User: The target is an ArsR family transcriptional regulator from Eubacteriales, possibly a single domain of it: MLPALFKALSDETRREILCLLQNGAMNAGSISEELKIAPNKLTYHLNLLKEADLILEYKVKNYVYYEQNITLLDEAIIWLENLKQKR
The starting design is a 67-residue minibinder: DNEDRPELQAELDSLSEEDLYGSFAAFIKIAKKYGADLKKLYSAMKEVLSDKNFEVFEKAFKLIVLN

Predicted starting complex, target first:
């Protein structure tokens, strides 16, 4: 869990996407415009973030929205606590 | 057979110092914003991370959480 999480966080573009999403959910077009990232390149990064469970994807009418996965943080802390106990 | 700690160590060791710090900073900022248990996070990272990696984590943590 955490290895995959930090692999996803290792890229500055993906960190910028997450920072932008701290302010609330955004559709792909808005993210592309704000960060000036080509749509196909943005899709690549969004897929990596989804695979790491760092963001959630959902549809509202004709738009696909992304938001940070806040439950991941609690899961990450639990994972770390379990790792501490394995001796 | 649990490889989670060695796998985490290997991933973090593959990162540049800039990306390691940035990754920790991003994680800490999100944790702080959403009210995660920061004391538990700090304690767990201290126990799990190598001394070298924890020094980088602690630098980011002090800046983001304690300022």
């Amino acid at each position: 869990m955490l290895p995959a999480l930090f692999k996803a966080l290792s890229d500055e573009t993906r960190r910028e996407i997450l920072c932008l999403l701290q302010n609330g959910a955004m559709n792909a077009g808005s993210i592309s415009e704000e960060l000036k990232i080509a749509p196909n390149k943005l899709t690549y990064h969004l897929n990596l973030l989804k695979e790491a469970d760092l963001i959630l994807e959902y549809k509202v009418k004709n738009y696909v929205y992304y938001e940070q996965n806040i439950t991941l943080l609690d899961e990450a802390i639990i994972w770390l606590e379990n790792l501490k106990q394995k001796r | 057979d649990n490889e989670d700690r060695p796998e985490l160590q290997a991933e973090l060791d593959s990162l540049s110092e800039e990306d390691l710090y940035g990754s920790f900073a991003a994680f800490i900022k999100i944790a702080k914003k959403y009210g995660a248990d920061l004391k538990k996070l700090y304690s767990a990272m201290k126990e799990v991370l190598s001394d070298k990696n924890f020094e980088v984590f602690e630098k980011a943590f002090k800046l983001i959480v304690l300022n």
How does it sit on the target?

Model: It uses three helices. Helix 1 lies against the target's Pro3, Phe6 and Trp79. Helix 2 sets Phe24 and Phe27 against target Phe6 and extends to target Leu73, while helix 3 covers the target's Ile77 and Leu80. All structures and binding effects here are computed, not measured.

User: What does mutating the binder's Lys40 to Glu do?

Model: It is predicted to impair binding severely. Lys40, in helix 3, rests against target Ile77 and Glu81, whereas the variant cannot be placed reliably. A negative charge beside Glu81 probably causes repulsion.

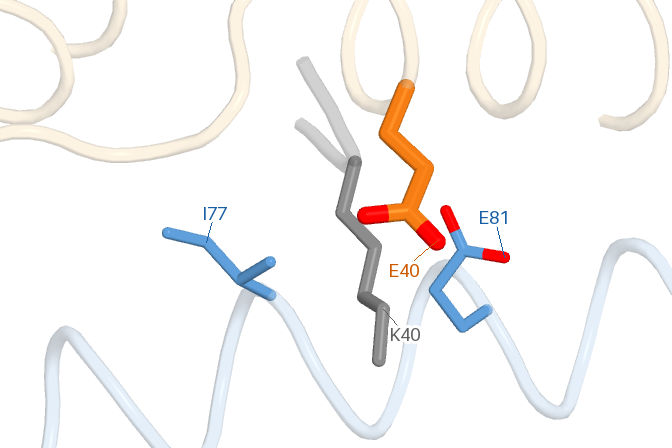
Lys40 to Glu near target Ile77 and Glu81, with the old side chain gray, the new one orange and target residues blue. In every panel, a dashed line is a polar contact in that particular model; the description keeps to bonds found in a majority of the models.

User: And Lys29 to Gln?

Model: Predicted binding is about the same. Either side chain at this helix 2 position only grazes target Gln22, so the charge seems dispensable. The starting design remains the baseline.

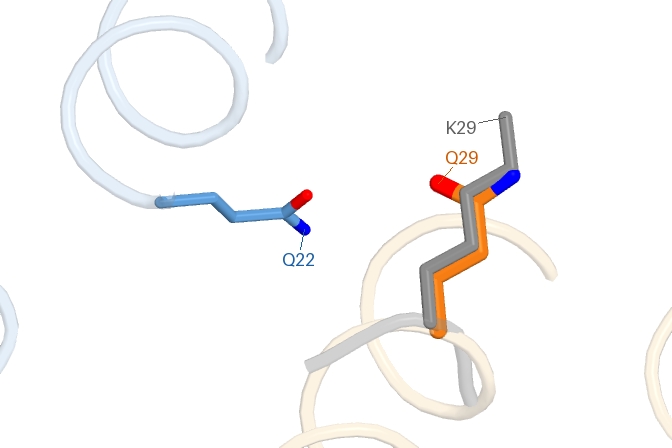
Lys29 to Gln beside target Gln22.

User: What about Leu8 to Ile with Asp19 to His?

Model: The pair is predicted to impair binding greatly. Leu8 in helix 1 contacts target Leu2 and Pro3, and Asp19 in helix 2 forms a salt bridge with target Arg15. The variant has no dependable placement; altered branching, the lost charge or both could be responsible.

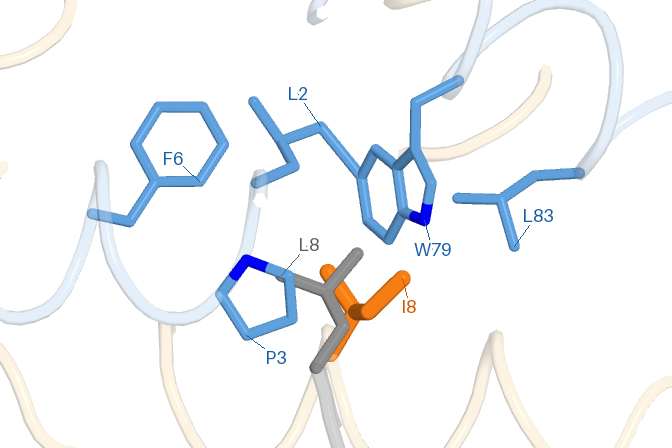
Leu8 to Ile among target Leu2, Pro3, Phe6 and Trp79.

User: Gly22 to Trp with Ala44 to Gln?

Model: This is also predicted to impair binding sharply. Gly22 in helix 2 just reaches target Arg15, and Ala44 in helix 3 sits against target Leu80. Both mutations add bulk, but the resulting arrangement is too uncertain to blame either.

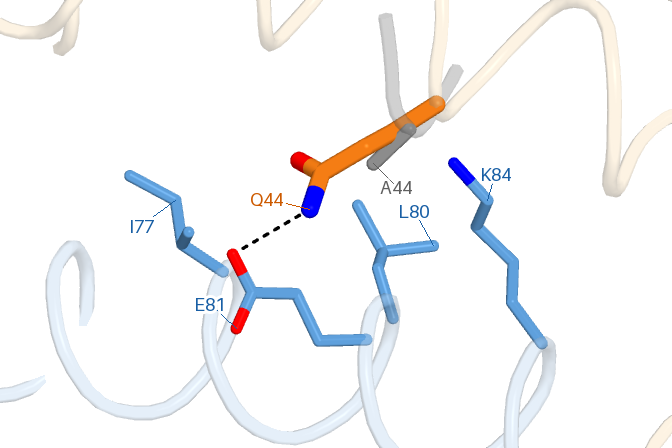
Ala44 to Gln near target Ile77, Leu80, Glu81 and Lys84.

User: How does Leu12 to Phe fare?

Model: It is predicted to impair binding, though less drastically. Both side chains reach target Phe6 from helix 1. Binder Ser23 gains a hydrogen bond to the backbone of target Ser10, but binder Val48 loses target Leu80, suggesting that the larger ring shifts the fit.

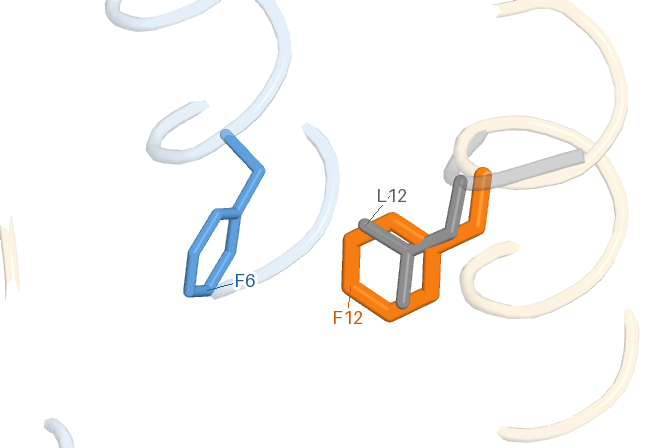
Leu12 to Phe against target Phe6.

User: Asn2 to Arg?

Model: No real change in binding is predicted. This loop residue brushes target Leu83 and Lys86, and arginine finds no lasting partner. The baseline stays.

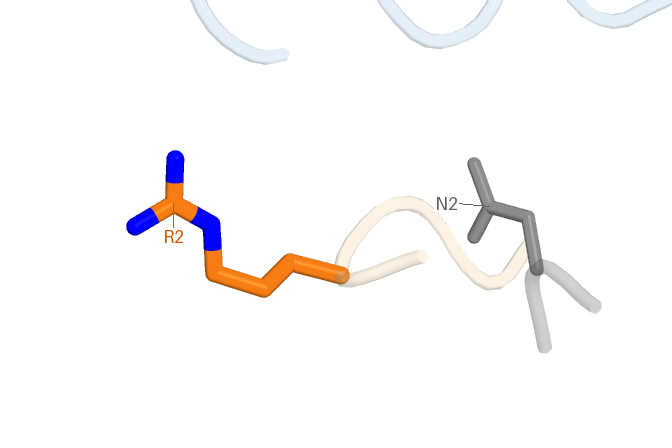
Asn2 to Arg, with the old binder laid onto the new pose and no target residue close enough to draw.

User: What happens with Gly22 to Trp plus Val48 to Tyr?

Model: Together they are predicted to impair binding heavily. Trp22 leans on target Arg15, while Tyr48 in helix 3 adds target Trp79 to valine's partners, Leu80 and Leu83. However, binder Asp19 loses its salt bridge to Arg15, and binder Arg5 its packing against Leu83. The rings may displace existing interactions, though neither mutation is isolated.

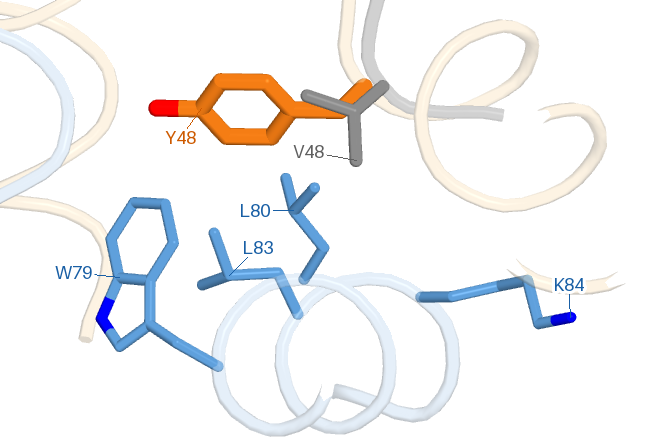
Val48 to Tyr near target Trp79, Leu80 and Leu83.

User: Leu8 to Tyr with Ile30 to Lys?

Model: Predicted binding is badly impaired. Leu8 meets target Leu2 and Pro3, and Ile30 in helix 2 meets target Gln68 and Leu73, but the variant's contacts are unresolved. A bulky ring or a charge could each suit these largely nonpolar surroundings poorly.

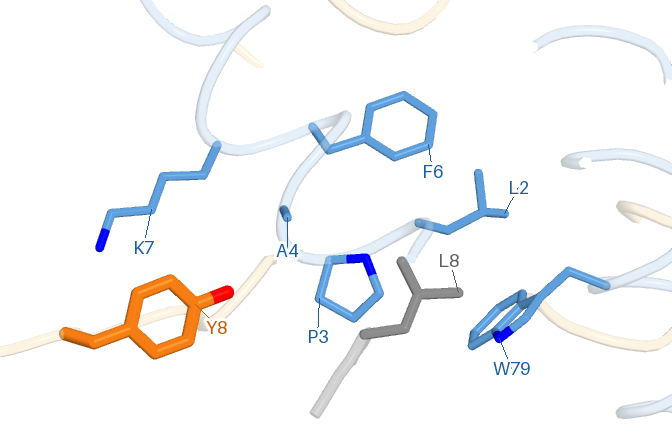
Leu8 to Tyr, laid onto the earlier design's pose, near target Leu2, Pro3, Phe6 and Trp79.

User: Arg5 to Trp with Ser23 to Ile?

Model: This variant is predicted to impair binding strongly. Arg5 in helix 1 hydrogen-bonds to the target backbone at Leu83. Ser23 in helix 2 does so at Leu9 and also touches target Phe6. No trustworthy placement emerges, so lost hydrogen bonds and crowding are only possible explanations.

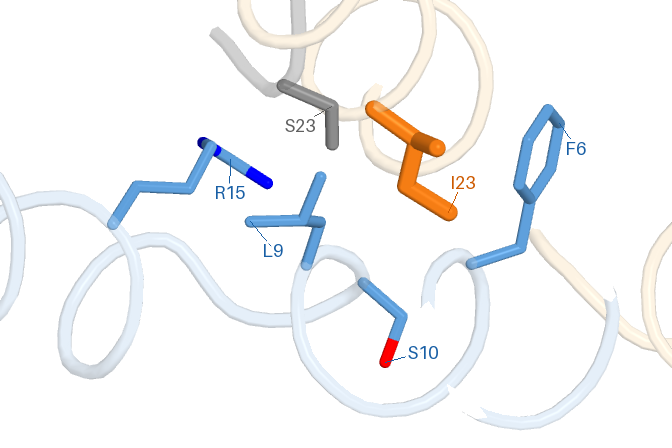
Ser23 to Ile near target Phe6, Leu9, Ser10 and Arg15.

User: And Ala44 to Leu?

Model: Leucine is predicted to improve binding, and this variant becomes the baseline. It keeps alanine's contact with target Leu80 and reaches target Glu81, plausibly filling spare room with nonpolar surface. Elsewhere, binder Ala31 and Ala36 settle against target Leu73, and binder Tyr34 against target Gln68.

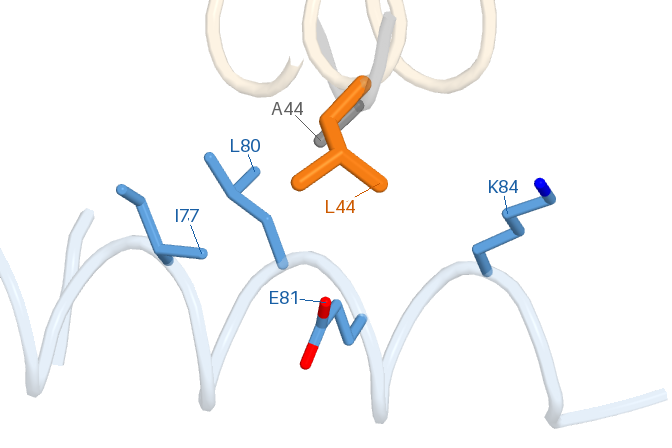
Ala44 to Leu near target Ile77, Leu80, Glu81 and Lys84.

User: What about Ser23 to Ala with Ile30 to Met?

Model: The pair is predicted to improve binding, so both are carried forward. Ala23 stays against target Leu9, giving up serine's hydrogen bond and its contact with target Phe6. Met30 keeps target Leu73 and extends to target Leu54, while binder Leu8 gains Phe6. Methionine's flexible reach may outweigh the lost bond, but the credit cannot be divided.

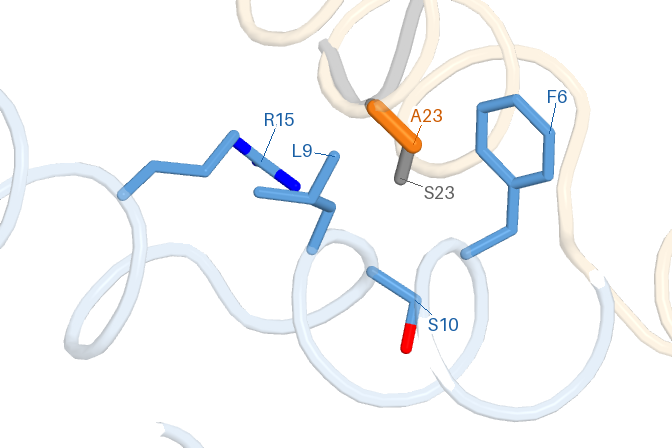
Ser23 to Ala near target Phe6, Leu9, Ser10 and Arg15.

User: Asp1 to Gln with Leu8 to Trp?

Model: These are predicted to impair binding substantially. The binder's first residue loses its faint contact with target Lys86 and Arg87. Trp8 keeps target Pro3 and Trp79 but trades Leu2 and Phe6 for Leu80 and Leu83. Binder Asp4, Arg5 and Glu7 all lose packing, as though the large ring pushes helix 1 aside.

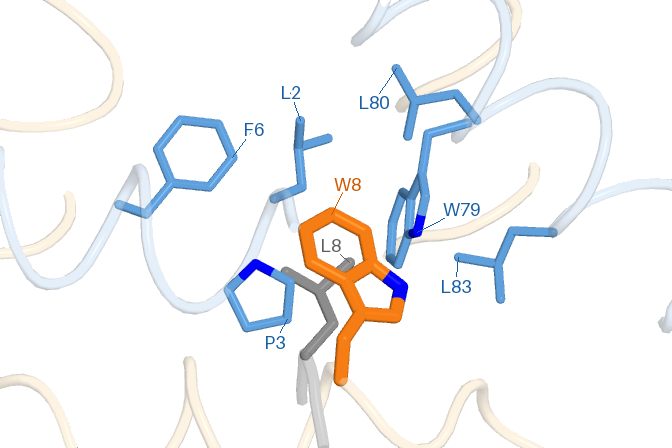
Leu8 to Trp among target Pro3, Trp79, Leu80 and Leu83.

User: Ala31 to Met?

Model: Predicted binding holds level, and the baseline keeps alanine. From helix 2, methionine retains target Leu73 and adds target Ile77, but binder Phe27 loses Leu73. The gain and loss may cancel.

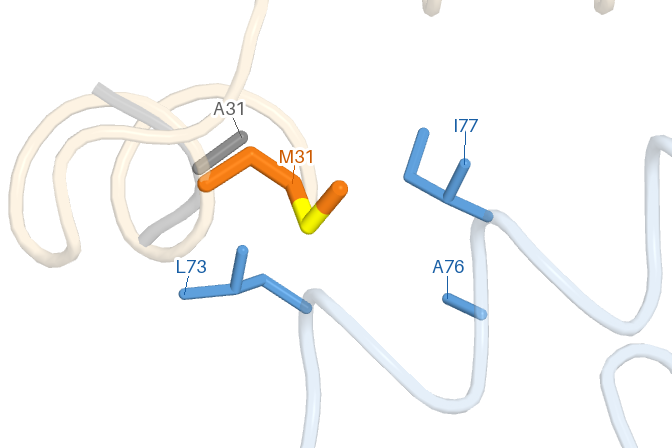
Ala31 to Met near target Leu73, Ala76 and Ile77.

User: Ala36 to Tyr with Glu47 to Arg?

Model: The combination is predicted to impair binding severely. Where loop residue Ala36 skimmed target Leu73, Asp74 and Ile77, tyrosine presses against them and hydrogen-bonds to Asp74. In helix 3, Arg47 swaps glutamate's contact with target Lys84 for hydrogen bonds to the target backbone at Glu81 and Leu83. Yet binder Leu8 loses target Leu2 and Pro3, so local gains may cost the fit elsewhere.

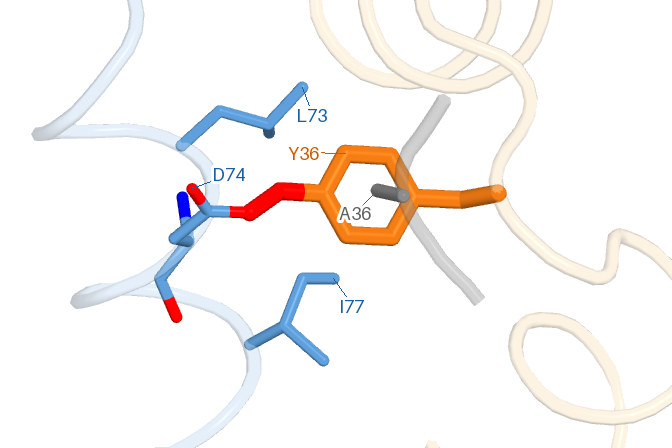
Ala36 to Tyr near target Leu73, Asp74 and Ile77.

User: Asp4 to Gln?

Model: Binding is expected to stay much the same, so the mutation is not kept. This helix 1 position holds target Trp79 either way. Glutamine adds a hydrogen bond to target Lys86, perhaps worth little in competition with water.

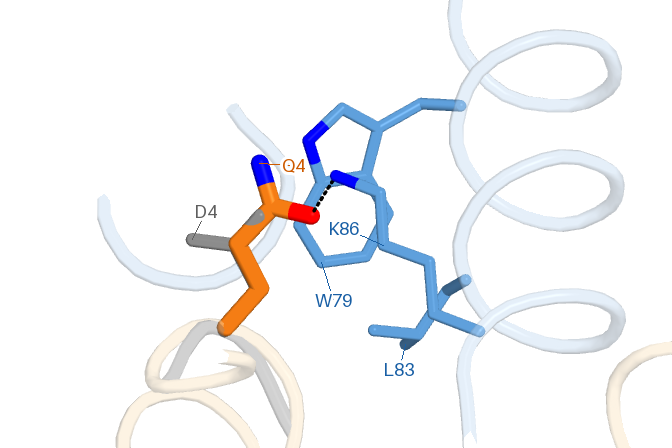
Asp4 to Gln near target Trp79, Leu83 and Lys86.

User: Asp1 to Ser with Glu11 to Thr?

Model: They are predicted to improve binding and join the baseline. Ser1 grazes only target Lys86, and Thr11 in helix 1 keeps target Pro3 while releasing target Lys7. Binder Arg5 gains contact with target Arg87. Both mutations remove negative charge, but the contacts do not clearly explain the benefit.

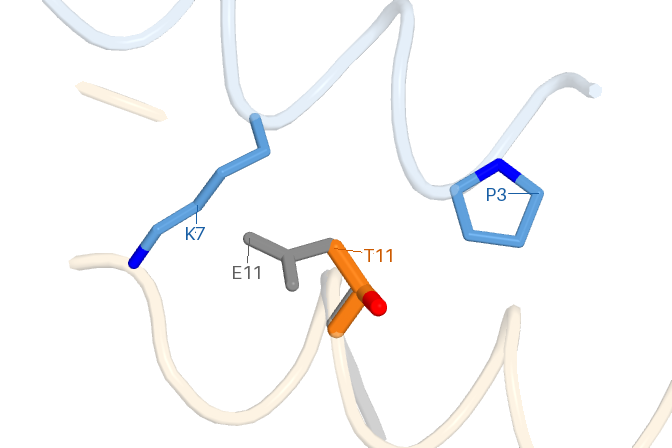
Glu11 to Thr beside target Pro3 and Lys7.

User: Arg5 to Lys?

Model: The prediction is essentially unchanged binding, and arginine stays. Lysine still touches target Leu83 and remains near the like-charged target Arg87. It lacks arginine's hydrogen bond to the Leu83 backbone, which therefore appears nonessential.

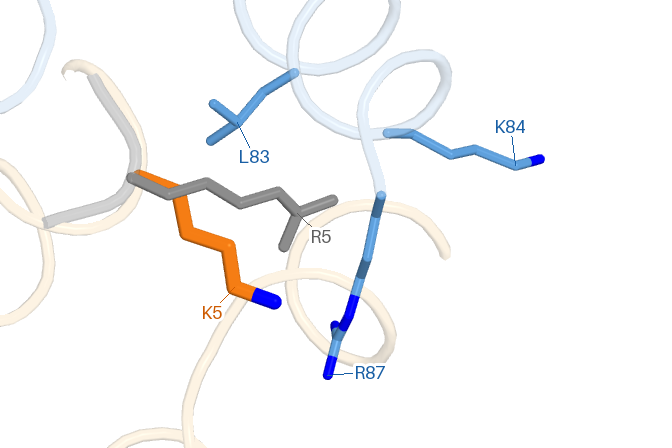
Arg5 to Lys near target Leu83, Lys84 and Arg87.

User: Ala36 to Lys?

Model: It is predicted to leave binding about where it was, and is not adopted. Lysine keeps target Leu73 and forms a salt bridge with target Asp74, while binder Tyr34 gains Leu73 and binder Ala31 loses it. The charge pair may only repay the cost of shedding water.

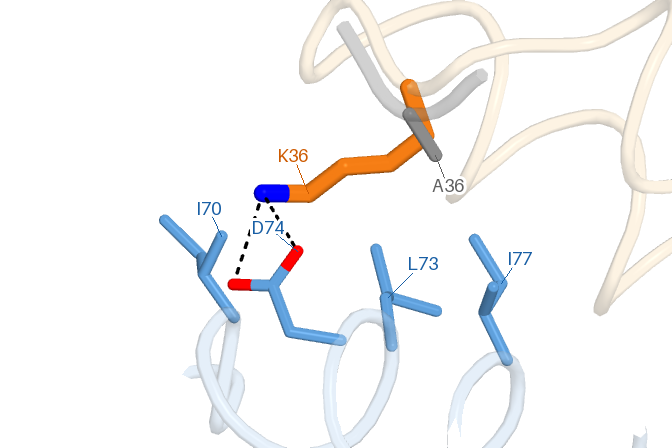
Ala36 to Lys near target Ile70, Leu73, Asp74 and Ile77.

User: Which design comes out best overall?

Model: The one combining Asp1 to Ser, Glu11 to Thr, Ser23 to Ala, Ile30 to Met and Ala44 to Leu: SNEDRPELQATLDSLSEEDLYGAFAAFIKMAKKYGADLKKLYSLMKEVLSDKNFEVFEKAFKLIVLN
It is predicted to bind far better than the start, with a confidently modelled interface.

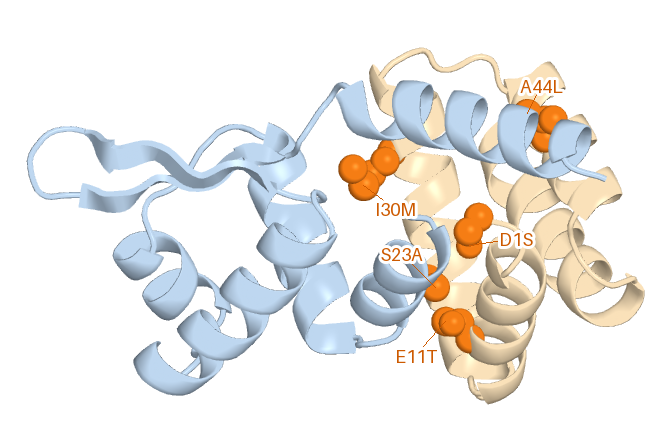
The final complex, with the target pale blue, the binder pale orange and side chains that differ from the start as orange spheres.

User: What does this target want from a binder?

Model: The predictions favor a well-fitted nonpolar face. Binder Leu8, Leu12, Phe24, Phe27 and Met45 surround target Phe6. Leucine at binder position 44 suits target Leu80, and flexible Met30, reaching target Leu54 and Leu73, is favored together with small Ala23 against target Leu9. At the edges, they favor positive Lys40 near target Glu81, and the small, neutral pair Ser1 and Thr11.

They argue against glutamate at binder position 40 and phenylalanine at 12. Replacing Leu8 or putting tryptophan at 22 also looks risky, though that evidence comes only from paired mutations. Extra hydrogen bonds or salt bridges at the rim bring little predicted benefit, and bulky side chains that gain contacts by displacing established ones are best avoided.